The target is a nuclear transport factor 2 family protein from Actinomycetes.

Target sequence: MSYADLIHRFIDAINDTDAVRRRATIEEILTPDCTYTDPEIAVEGHDALDRAFAALQQRIPPGFRFGLTAPVDAHHHQARFFWRFGDPEAGTPAATGSDVAVFADGRIRHLYAFFDAANS

Starting nanobody, numbered sequentially along the chain: QVQLQESGGGLVQPGGSLRLSCAASGFTFTIVYMYWVRQAPEKGLEWVSTIRLSSGATYYKDSVKGRFTVSRDNAKNTLYLQMNSLKPEDAAQYYCAAVEVRGLIITYYRGQGTQVTVSS

Predicted structure:
């Protein structure tokens, strides 16, 4: 599974409202010691990440989702990707941002997320 | 705490006009966009329009472009939806909404809604 495939599967997982399928994807694509860090939260491990994704799904309306906005930019054992979040039918996203991912053992080990500022 | 309250709905004839209001309070700089969404009986939520709070930029679903205008009164902290040339397919419960984005802690706020009925 390529690094780009892992990132696409990660986007699928964060968007997935089926708890069993989401957990299975998390376990397949992320290392057991994975971390996710953004401006507000930092979590470690499959349990904590899955709970963060579940909590997100409870706070947003059905159909709001993350989507990649450009091809995944990967080299060595890292990648950068850009995303939008919102209703895909709306004329503008609710948020945009980017992540850096670090890979180990054919899986995602670390994710560092940056949310774009609310200006312009 | 973000609070939203819609008003101004009612019964109009096809071709008529209504102006909806949304009184907003508890906003922080983490609220970037406000939305009008609607729901007809036995249908899902449908995006209608968006306004970016910082710039005043506006966006519309194609089917309402030229007929609906979203605007904001900063002094009164009120969002408006001017609806002209109303059609039977515009009949719905209309909600104003906002999305707060704090990293992965993303929260959707929606008011109780106001009913728009279009009948000949």

All structures and binding outcomes here are computed predictions, and none has been checked by experiment.

With Gly103Phe, predicted binding drops sharply from that of the starting design. Gly103, in the binder's CDR3, only grazes target residues Asp38, Pro39, Glu40 and Phe115, and with phenylalanine there the nanobody cannot be placed reliably on the target. The position probably has little room for a side chain, or needs a backbone shape that only glycine adopts easily.

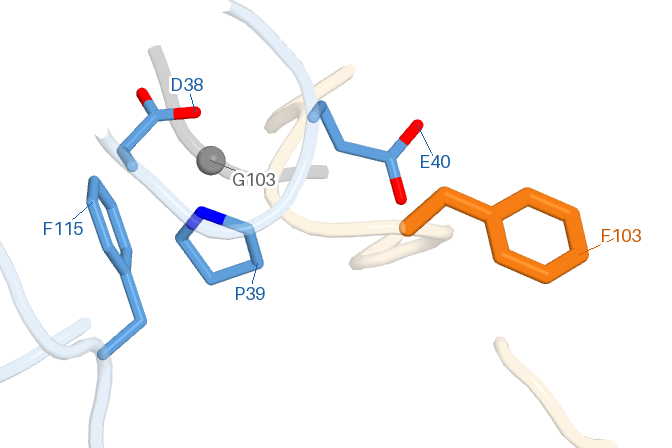
Gly103Phe is laid onto the earlier design's pose, with the old residue in gray, the new one in orange and target Asp38, Pro39, Glu40 and Phe115 in blue. The close-ups each come from a single predicted structure, whose polar contacts are dashed; the text follows the consensus of the predictions, so the two can differ.

Variant Val101Tyr+Thr107Asn has far lower predicted affinity than the start, which remains the best design so far. In CDR3, Val101 rests against target Ala95 and Phe115, while Thr107 only brushes target Arg59. The variant has no dependable binding mode. Tyrosine may be too large for the valine's space, but the two mutations cannot be judged separately.

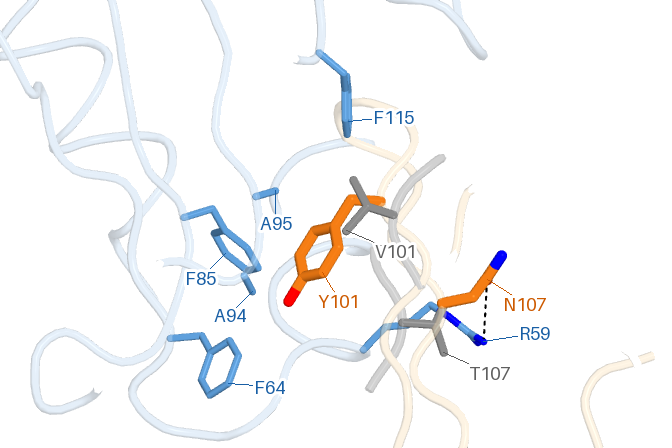
Val101Tyr+Thr107Asn is shown with target Arg59, Phe64, Phe85, Ala94, Ala95 and Phe115.

The Tyr108Leu mutant is predicted to be strongly affinity-reducing. Tyr108 in CDR3 lies against target Pro61 and Phe64, and its backbone hydrogen-bonds to that of target Arg59. With leucine, the pose becomes uncertain. Leucine offers the same backbone groups, so the likely loss is the flat ring, which may hold this stretch in place against the target loop.

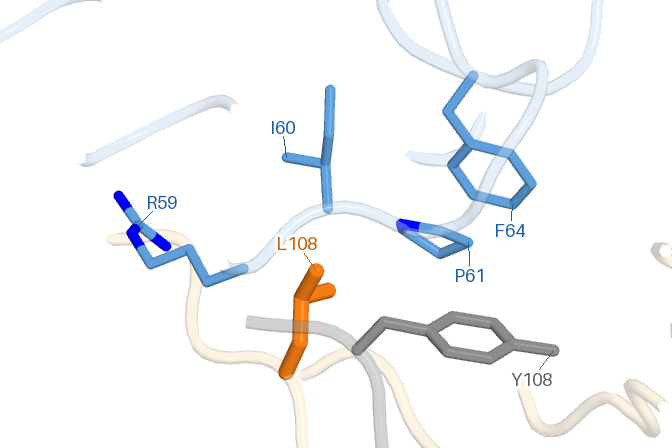
Tyr108Leu is shown with target Arg59, Ile60, Pro61 and Phe64.

Against the best design so far, Val32Arg is predicted to make a better binder. This CDR1 position touches target Ala118 both before and after the mutation, so the contacts do not explain the gain. Arginine's longer reach and polar tip may suit the target's nearby C-terminal loop. Arg32 is carried forward.

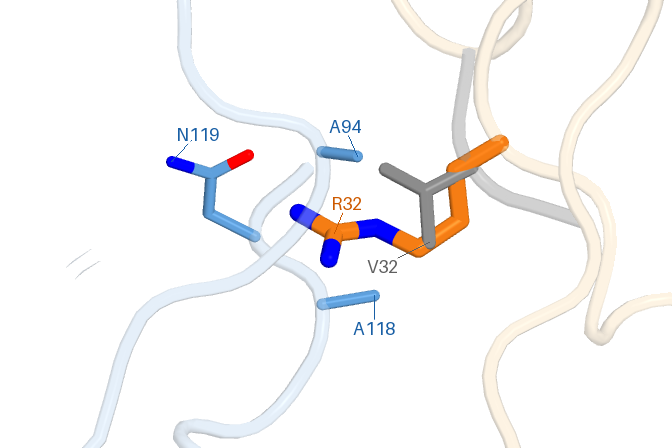
Val32Arg is shown with target Ala94, Ala118 and Asn119.

With Leu104Tyr, modelled binding falls steeply. Leu104 in CDR3 nestles among target Tyr36, Ile41, Phe53 and Phe66, while its backbone hydrogen-bonds to target Asp38 and Arg59. The tyrosine variant yields no convincing complex. This hydrophobic pocket probably cannot take a longer, rigid ring with a polar hydroxyl, and Leu104 stays.

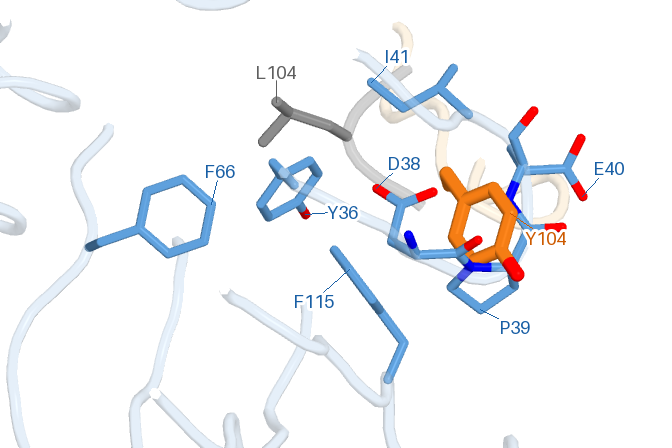
Leu104Tyr is laid onto the earlier design's pose among target residues including Tyr36, Asp38, Ile41 and Phe66.

Variant Tyr59Phe+Gly103Leu has much lower computed affinity than the best design so far. The binder's Tyr59, in CDR2, leans on target Thr92, and Gly103 skims the target loop from Asp38 to Glu40. With both replaced, no reliable pose emerges. The resemblance to Gly103Phe points to the loss of glycine, although the effect of removing the Tyr59 hydroxyl is not isolated.

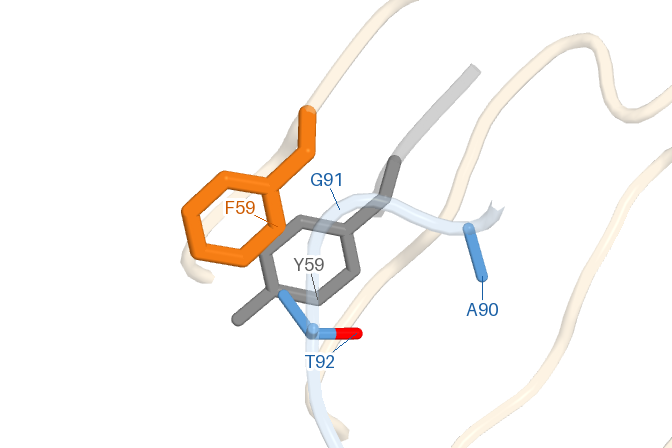
The Tyr59Phe mutation is shown with target Ala90, Gly91 and Thr92.

The prediction classes Val101Ala as affinity-reducing. Valine packs against target Ala95 and Phe115, whereas alanine hardly reaches them, and the binder's Val99 also loses its contact with target Phe64. Valine's two methyl groups seem to fill a small hydrophobic space over the target strands, and may help position the neighboring part of CDR3.

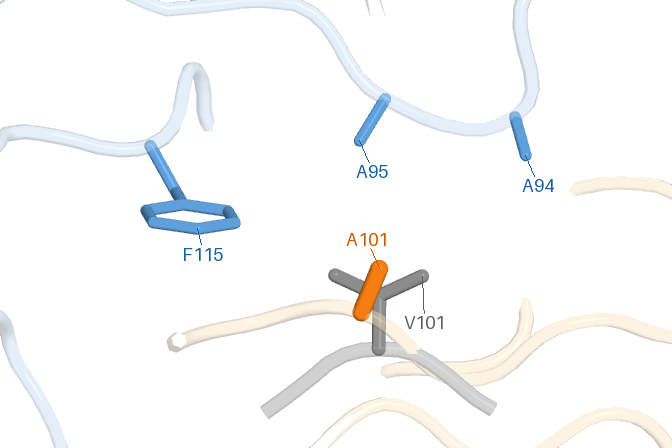
Val101Ala is shown with target Ala94, Ala95 and Phe115.

Compared with the best design so far, Tyr59Thr is expected to leave a poorer binder. The tyrosine sits against target Thr92, but threonine makes only glancing contact with target Gly91 and Thr92. A short side chain apparently cannot span the distance from CDR2 to this loop, so Tyr59 is retained.

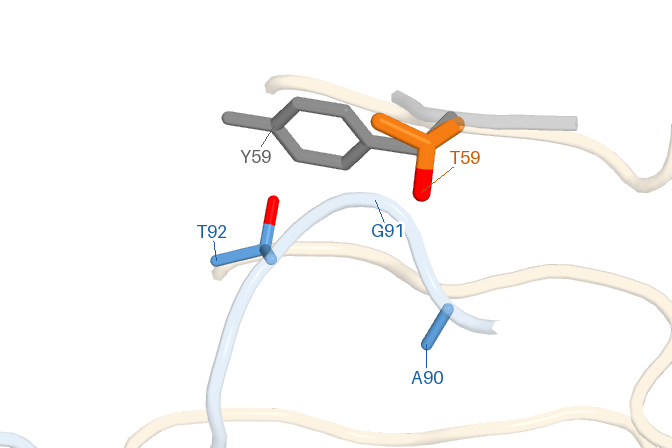
Tyr59Thr is shown with target Ala90, Gly91 and Thr92.

Predicted binding goes down with Thr107Tyr. Threonine at this CDR3 position scarcely meets target Arg59, while tyrosine packs against it, so the design gains a contact and still fares worse. The contacts alone do not account for this. One possibility is that the ring disturbs Arg59, which also hydrogen-bonds to the CDR3 backbone.

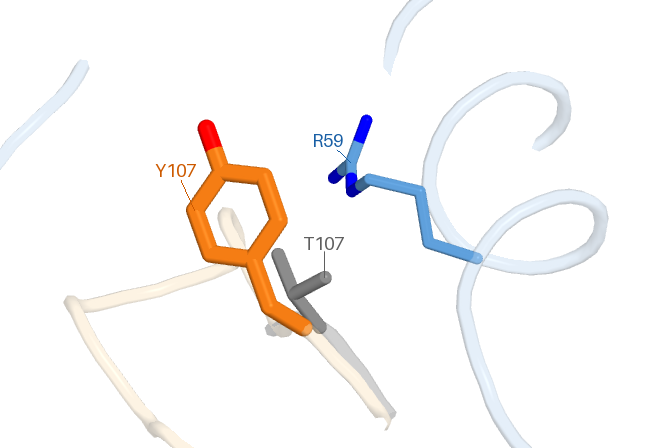
Thr107Tyr is shown beside target Arg59.

Variant Thr30Asn has higher predicted affinity than the best design so far. Neither threonine nor asparagine at this CDR1 position makes a lasting contact with the target, so any effect is presumably indirect, perhaps through the shape of the loop that carries Arg32. Asn30 is kept alongside Arg32.

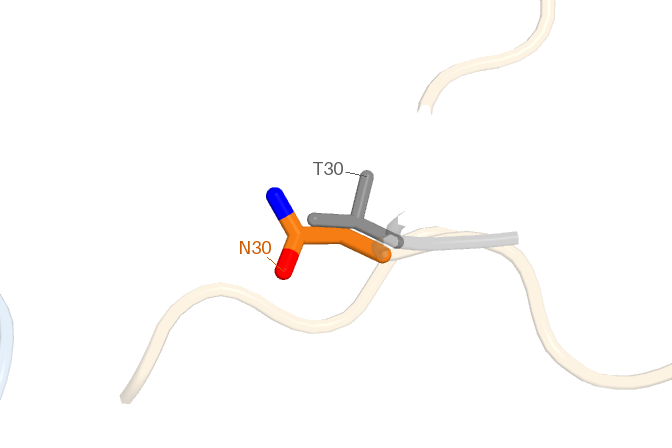
Thr30Asn is shown with no target residue close enough to draw.

The Val101Thr mutant is computed to be strongly affinity-reducing. Threonine keeps the contact with target Ala95 but loses target Phe115, and the hydrogen bond from the binder's Thr50 to the backbone of target Ala90 also disappears. Threonine has nearly the shape of valine, with a hydroxyl replacing one methyl group. This suggests that the position needs a nonpolar side chain as well as a suitable size.

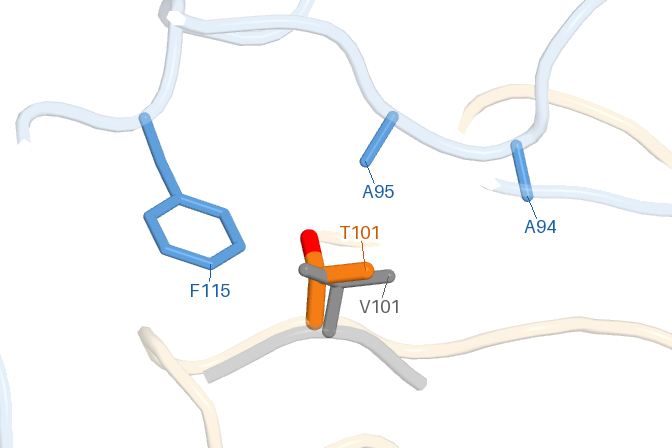
Val101Thr is shown with target Ala94, Ala95 and Phe115.

Relative to the best design so far, Arg32Pro is predicted to give a weaker binder. In that design, Arg32 touches target Ala118 and hydrogen-bonds to the backbone of target Asp116. Proline keeps only the Ala118 contact. Elsewhere, binder residues Trp47, Thr50 and Val99 lose their contacts with target Glu89, Ala90 and Phe64, respectively. Proline cannot donate a hydrogen bond, and its constrained backbone may shift how the nanobody sits.

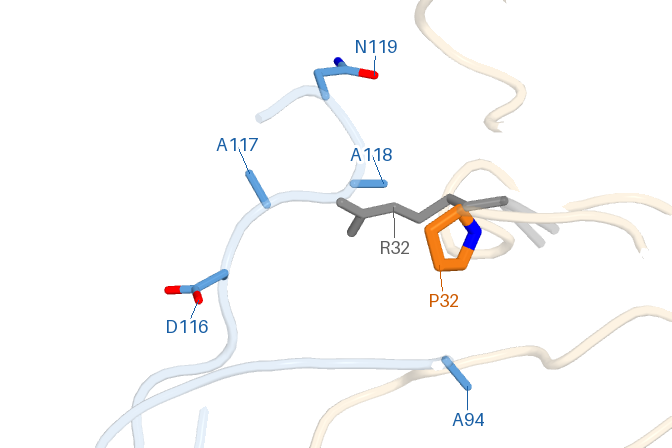
Arg32Pro is shown with target Ala94, Asp116, Ala117, Ala118 and Asn119.

With Arg102Ile+Tyr108Leu, modelled binding goes down by a large margin. Arg102 in CDR3 forms a salt bridge with target Glu40, and Tyr108 covers target Pro61 and Phe64. The double mutant has no well-defined pose. Isoleucine cannot replace the charge pairing, but Tyr108Leu is already very damaging alone, so this variant does not show how much the salt bridge matters.

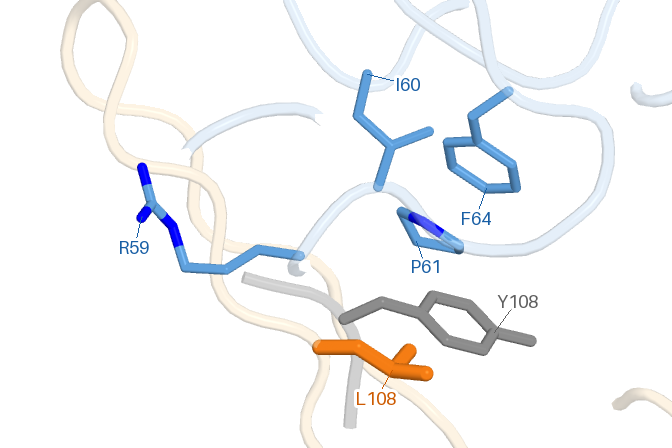
The Tyr108Leu mutation is shown with target Arg59, Ile60, Pro61 and Phe64.

Variant Tyr33Phe has higher computed affinity than the best design so far. Either ring at this CDR1 position lies against target Thr92 and Ala94, so the hydroxyl appears dispensable, though the contacts give no clear reason for a gain. The binder's Val99 loses target Phe64 here too, which suggests that this contact is not decisive. Phe33 is carried forward.

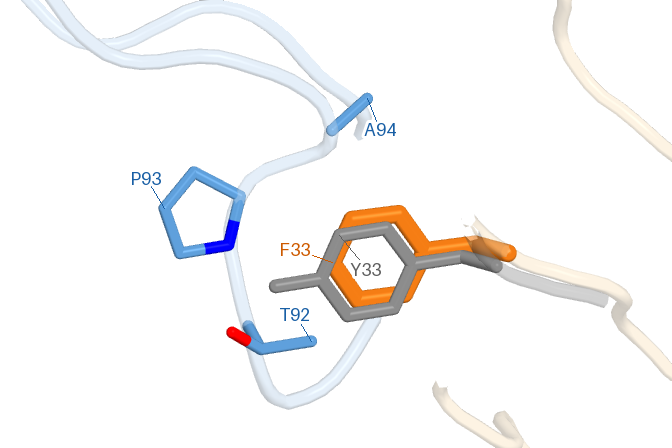
Tyr33Phe is shown with target Thr92, Pro93 and Ala94.

The prediction classes Phe33Asn+Ile105Leu as affinity-enhancing. Asn33 trades the ring's packing against target Thr92 and Ala94 for a hydrogen bond to the backbone of target Pro93. In CDR3, Leu105 keeps isoleucine's contact with target Ile41 and also reaches target Glu40. The binder's Arg32 now lies along target Ala94 and Ala95 and hydrogen-bonds to target Thr96, while binder Trp47 and Tyr108 lose target Gly91 and Phe64, respectively. A smaller residue at 33 may let Arg32 settle onto the target strand, but neither mutation can be credited alone. Both are kept.

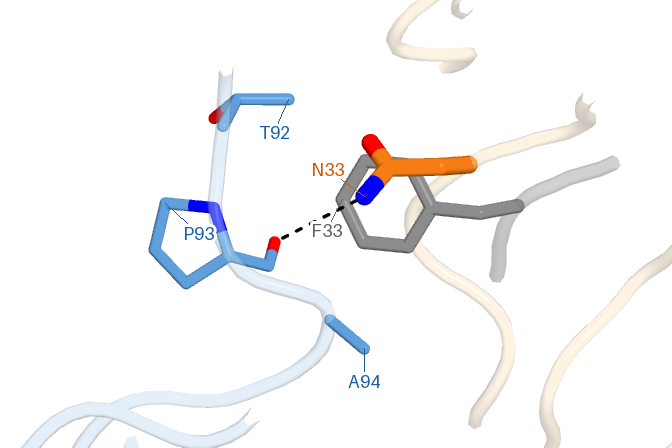
The Phe33Asn mutation is shown with target Thr92, Pro93 and Ala94.

Against the best design so far, Phe29Tyr+Ser55Thr is predicted to leave binding about the same. Either ring at CDR1 position 29 has only marginal contact with target Ala118, and CDR2 position 55 makes no consistent contact before or after. The binder's Val101 picks up target Ala94 without evident benefit. These conservative changes at the rim seem tolerated, but are not adopted.

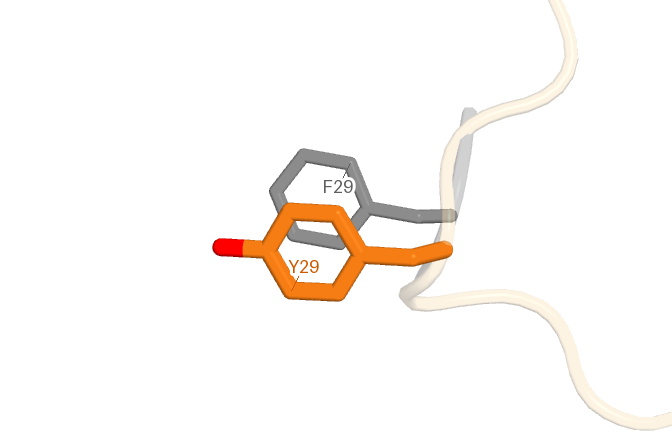
The Phe29Tyr mutation is shown with no target residue close enough to draw.

Predicted binding roughly stays put with Asn33Gln+Ser54Gln. Gln33 preserves the hydrogen bond to the backbone of target Pro93 and adds contact with target Ala94. In CDR2, Gln54 only grazes target Ala118 and Asn119, whereas serine sits against Asn119. The binder's Arg32 leaves target Ala94, Ala95 and Thr96 for a hydrogen bond to the Asp116 backbone, its Trp47 regains target Gly91, and its Arg52 hydrogen-bonds to target Thr92. The gains and losses may cancel, and neither mutation is kept.

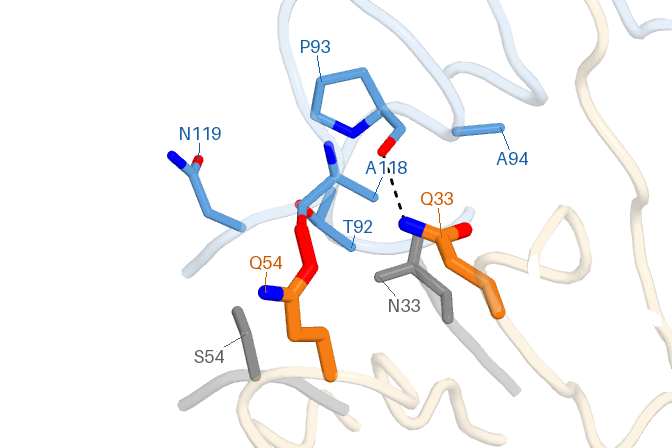
Asn33Gln+Ser54Gln is shown with target Thr92, Pro93, Ala94, Ala118 and Asn119.

Variant Arg52Tyr+Gly103Val has far lower predicted affinity than the best design so far. Arg52 in CDR2 hydrogen-bonds to the backbone of target Ala118 and Ser120, and Gly103 lies lightly against target Asp38, Pro39, Glu40 and Phe115. The variant cannot be placed with confidence. This matches the other replacements of Gly103, although losing the arginine's hydrogen bonds may contribute.

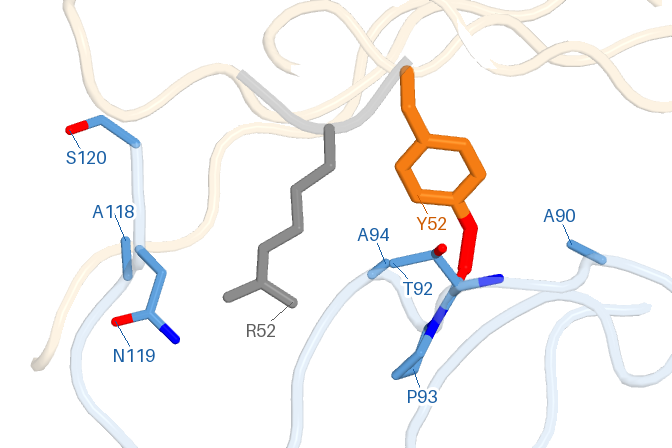
The Arg52Tyr mutation is shown with target residues including Thr92, Ala118, Asn119 and Ser120.

The best design overall carries Thr30Asn+Val32Arg+Tyr33Asn+Ile105Leu. It is predicted to bind far better than the start, and its interface is modelled with confidence.

Final sequence: QVQLQESGGGLVQPGGSLRLSCAASGFTFNIRNMYWVRQAPEKGLEWVSTIRLSSGATYYKDSVKGRFTVSRDNAKNTLYLQMNSLKPEDAAQYYCAAVEVRGLLITYYRGQGTQVTVSS

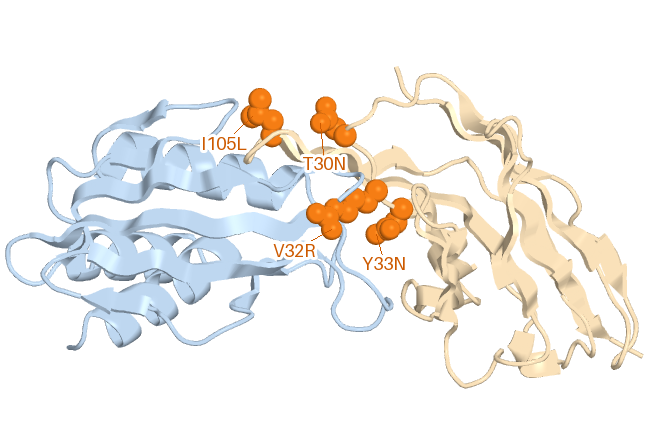
The whole final complex is shown with the target in pale blue, the binder in pale orange and the side chains that differ from the start as orange spheres.

For this target, the predictions favor a closely fitted, largely hydrophobic CDR3. Leu104 fills the pocket of target Ile14, Tyr36, Ile41, Phe53 and Phe66, while Ile106 lies against target Leu56, Ile60 and Phe85, and the loop's backbone hydrogen-bonds to target Asp38 and Arg59. Around this core, the binder does best with nonpolar valine at 101, glycine at 103 and tyrosine's aromatic ring at 108. Its Arg102 pairs with target Glu40, though that bridge is never tested alone.

In CDR1 and CDR2, the favored design offers hydrogen-bond donors: Arg32 to target Thr96, Asn33 to the backbone of target Pro93, and Arg52 to the backbone of the target's C-terminal loop. Asn33 is supported only together with Leu105. The binder's Tyr59 has the reach to meet target Thr92, and Asn30 helps without a direct contact. The predictions argue against adding a side chain at binder position 103, placing tyrosine at 104 or 107, making 101 smaller or polar, putting proline at 32, and trading the rings at 59 and 108 for smaller, nonaromatic residues.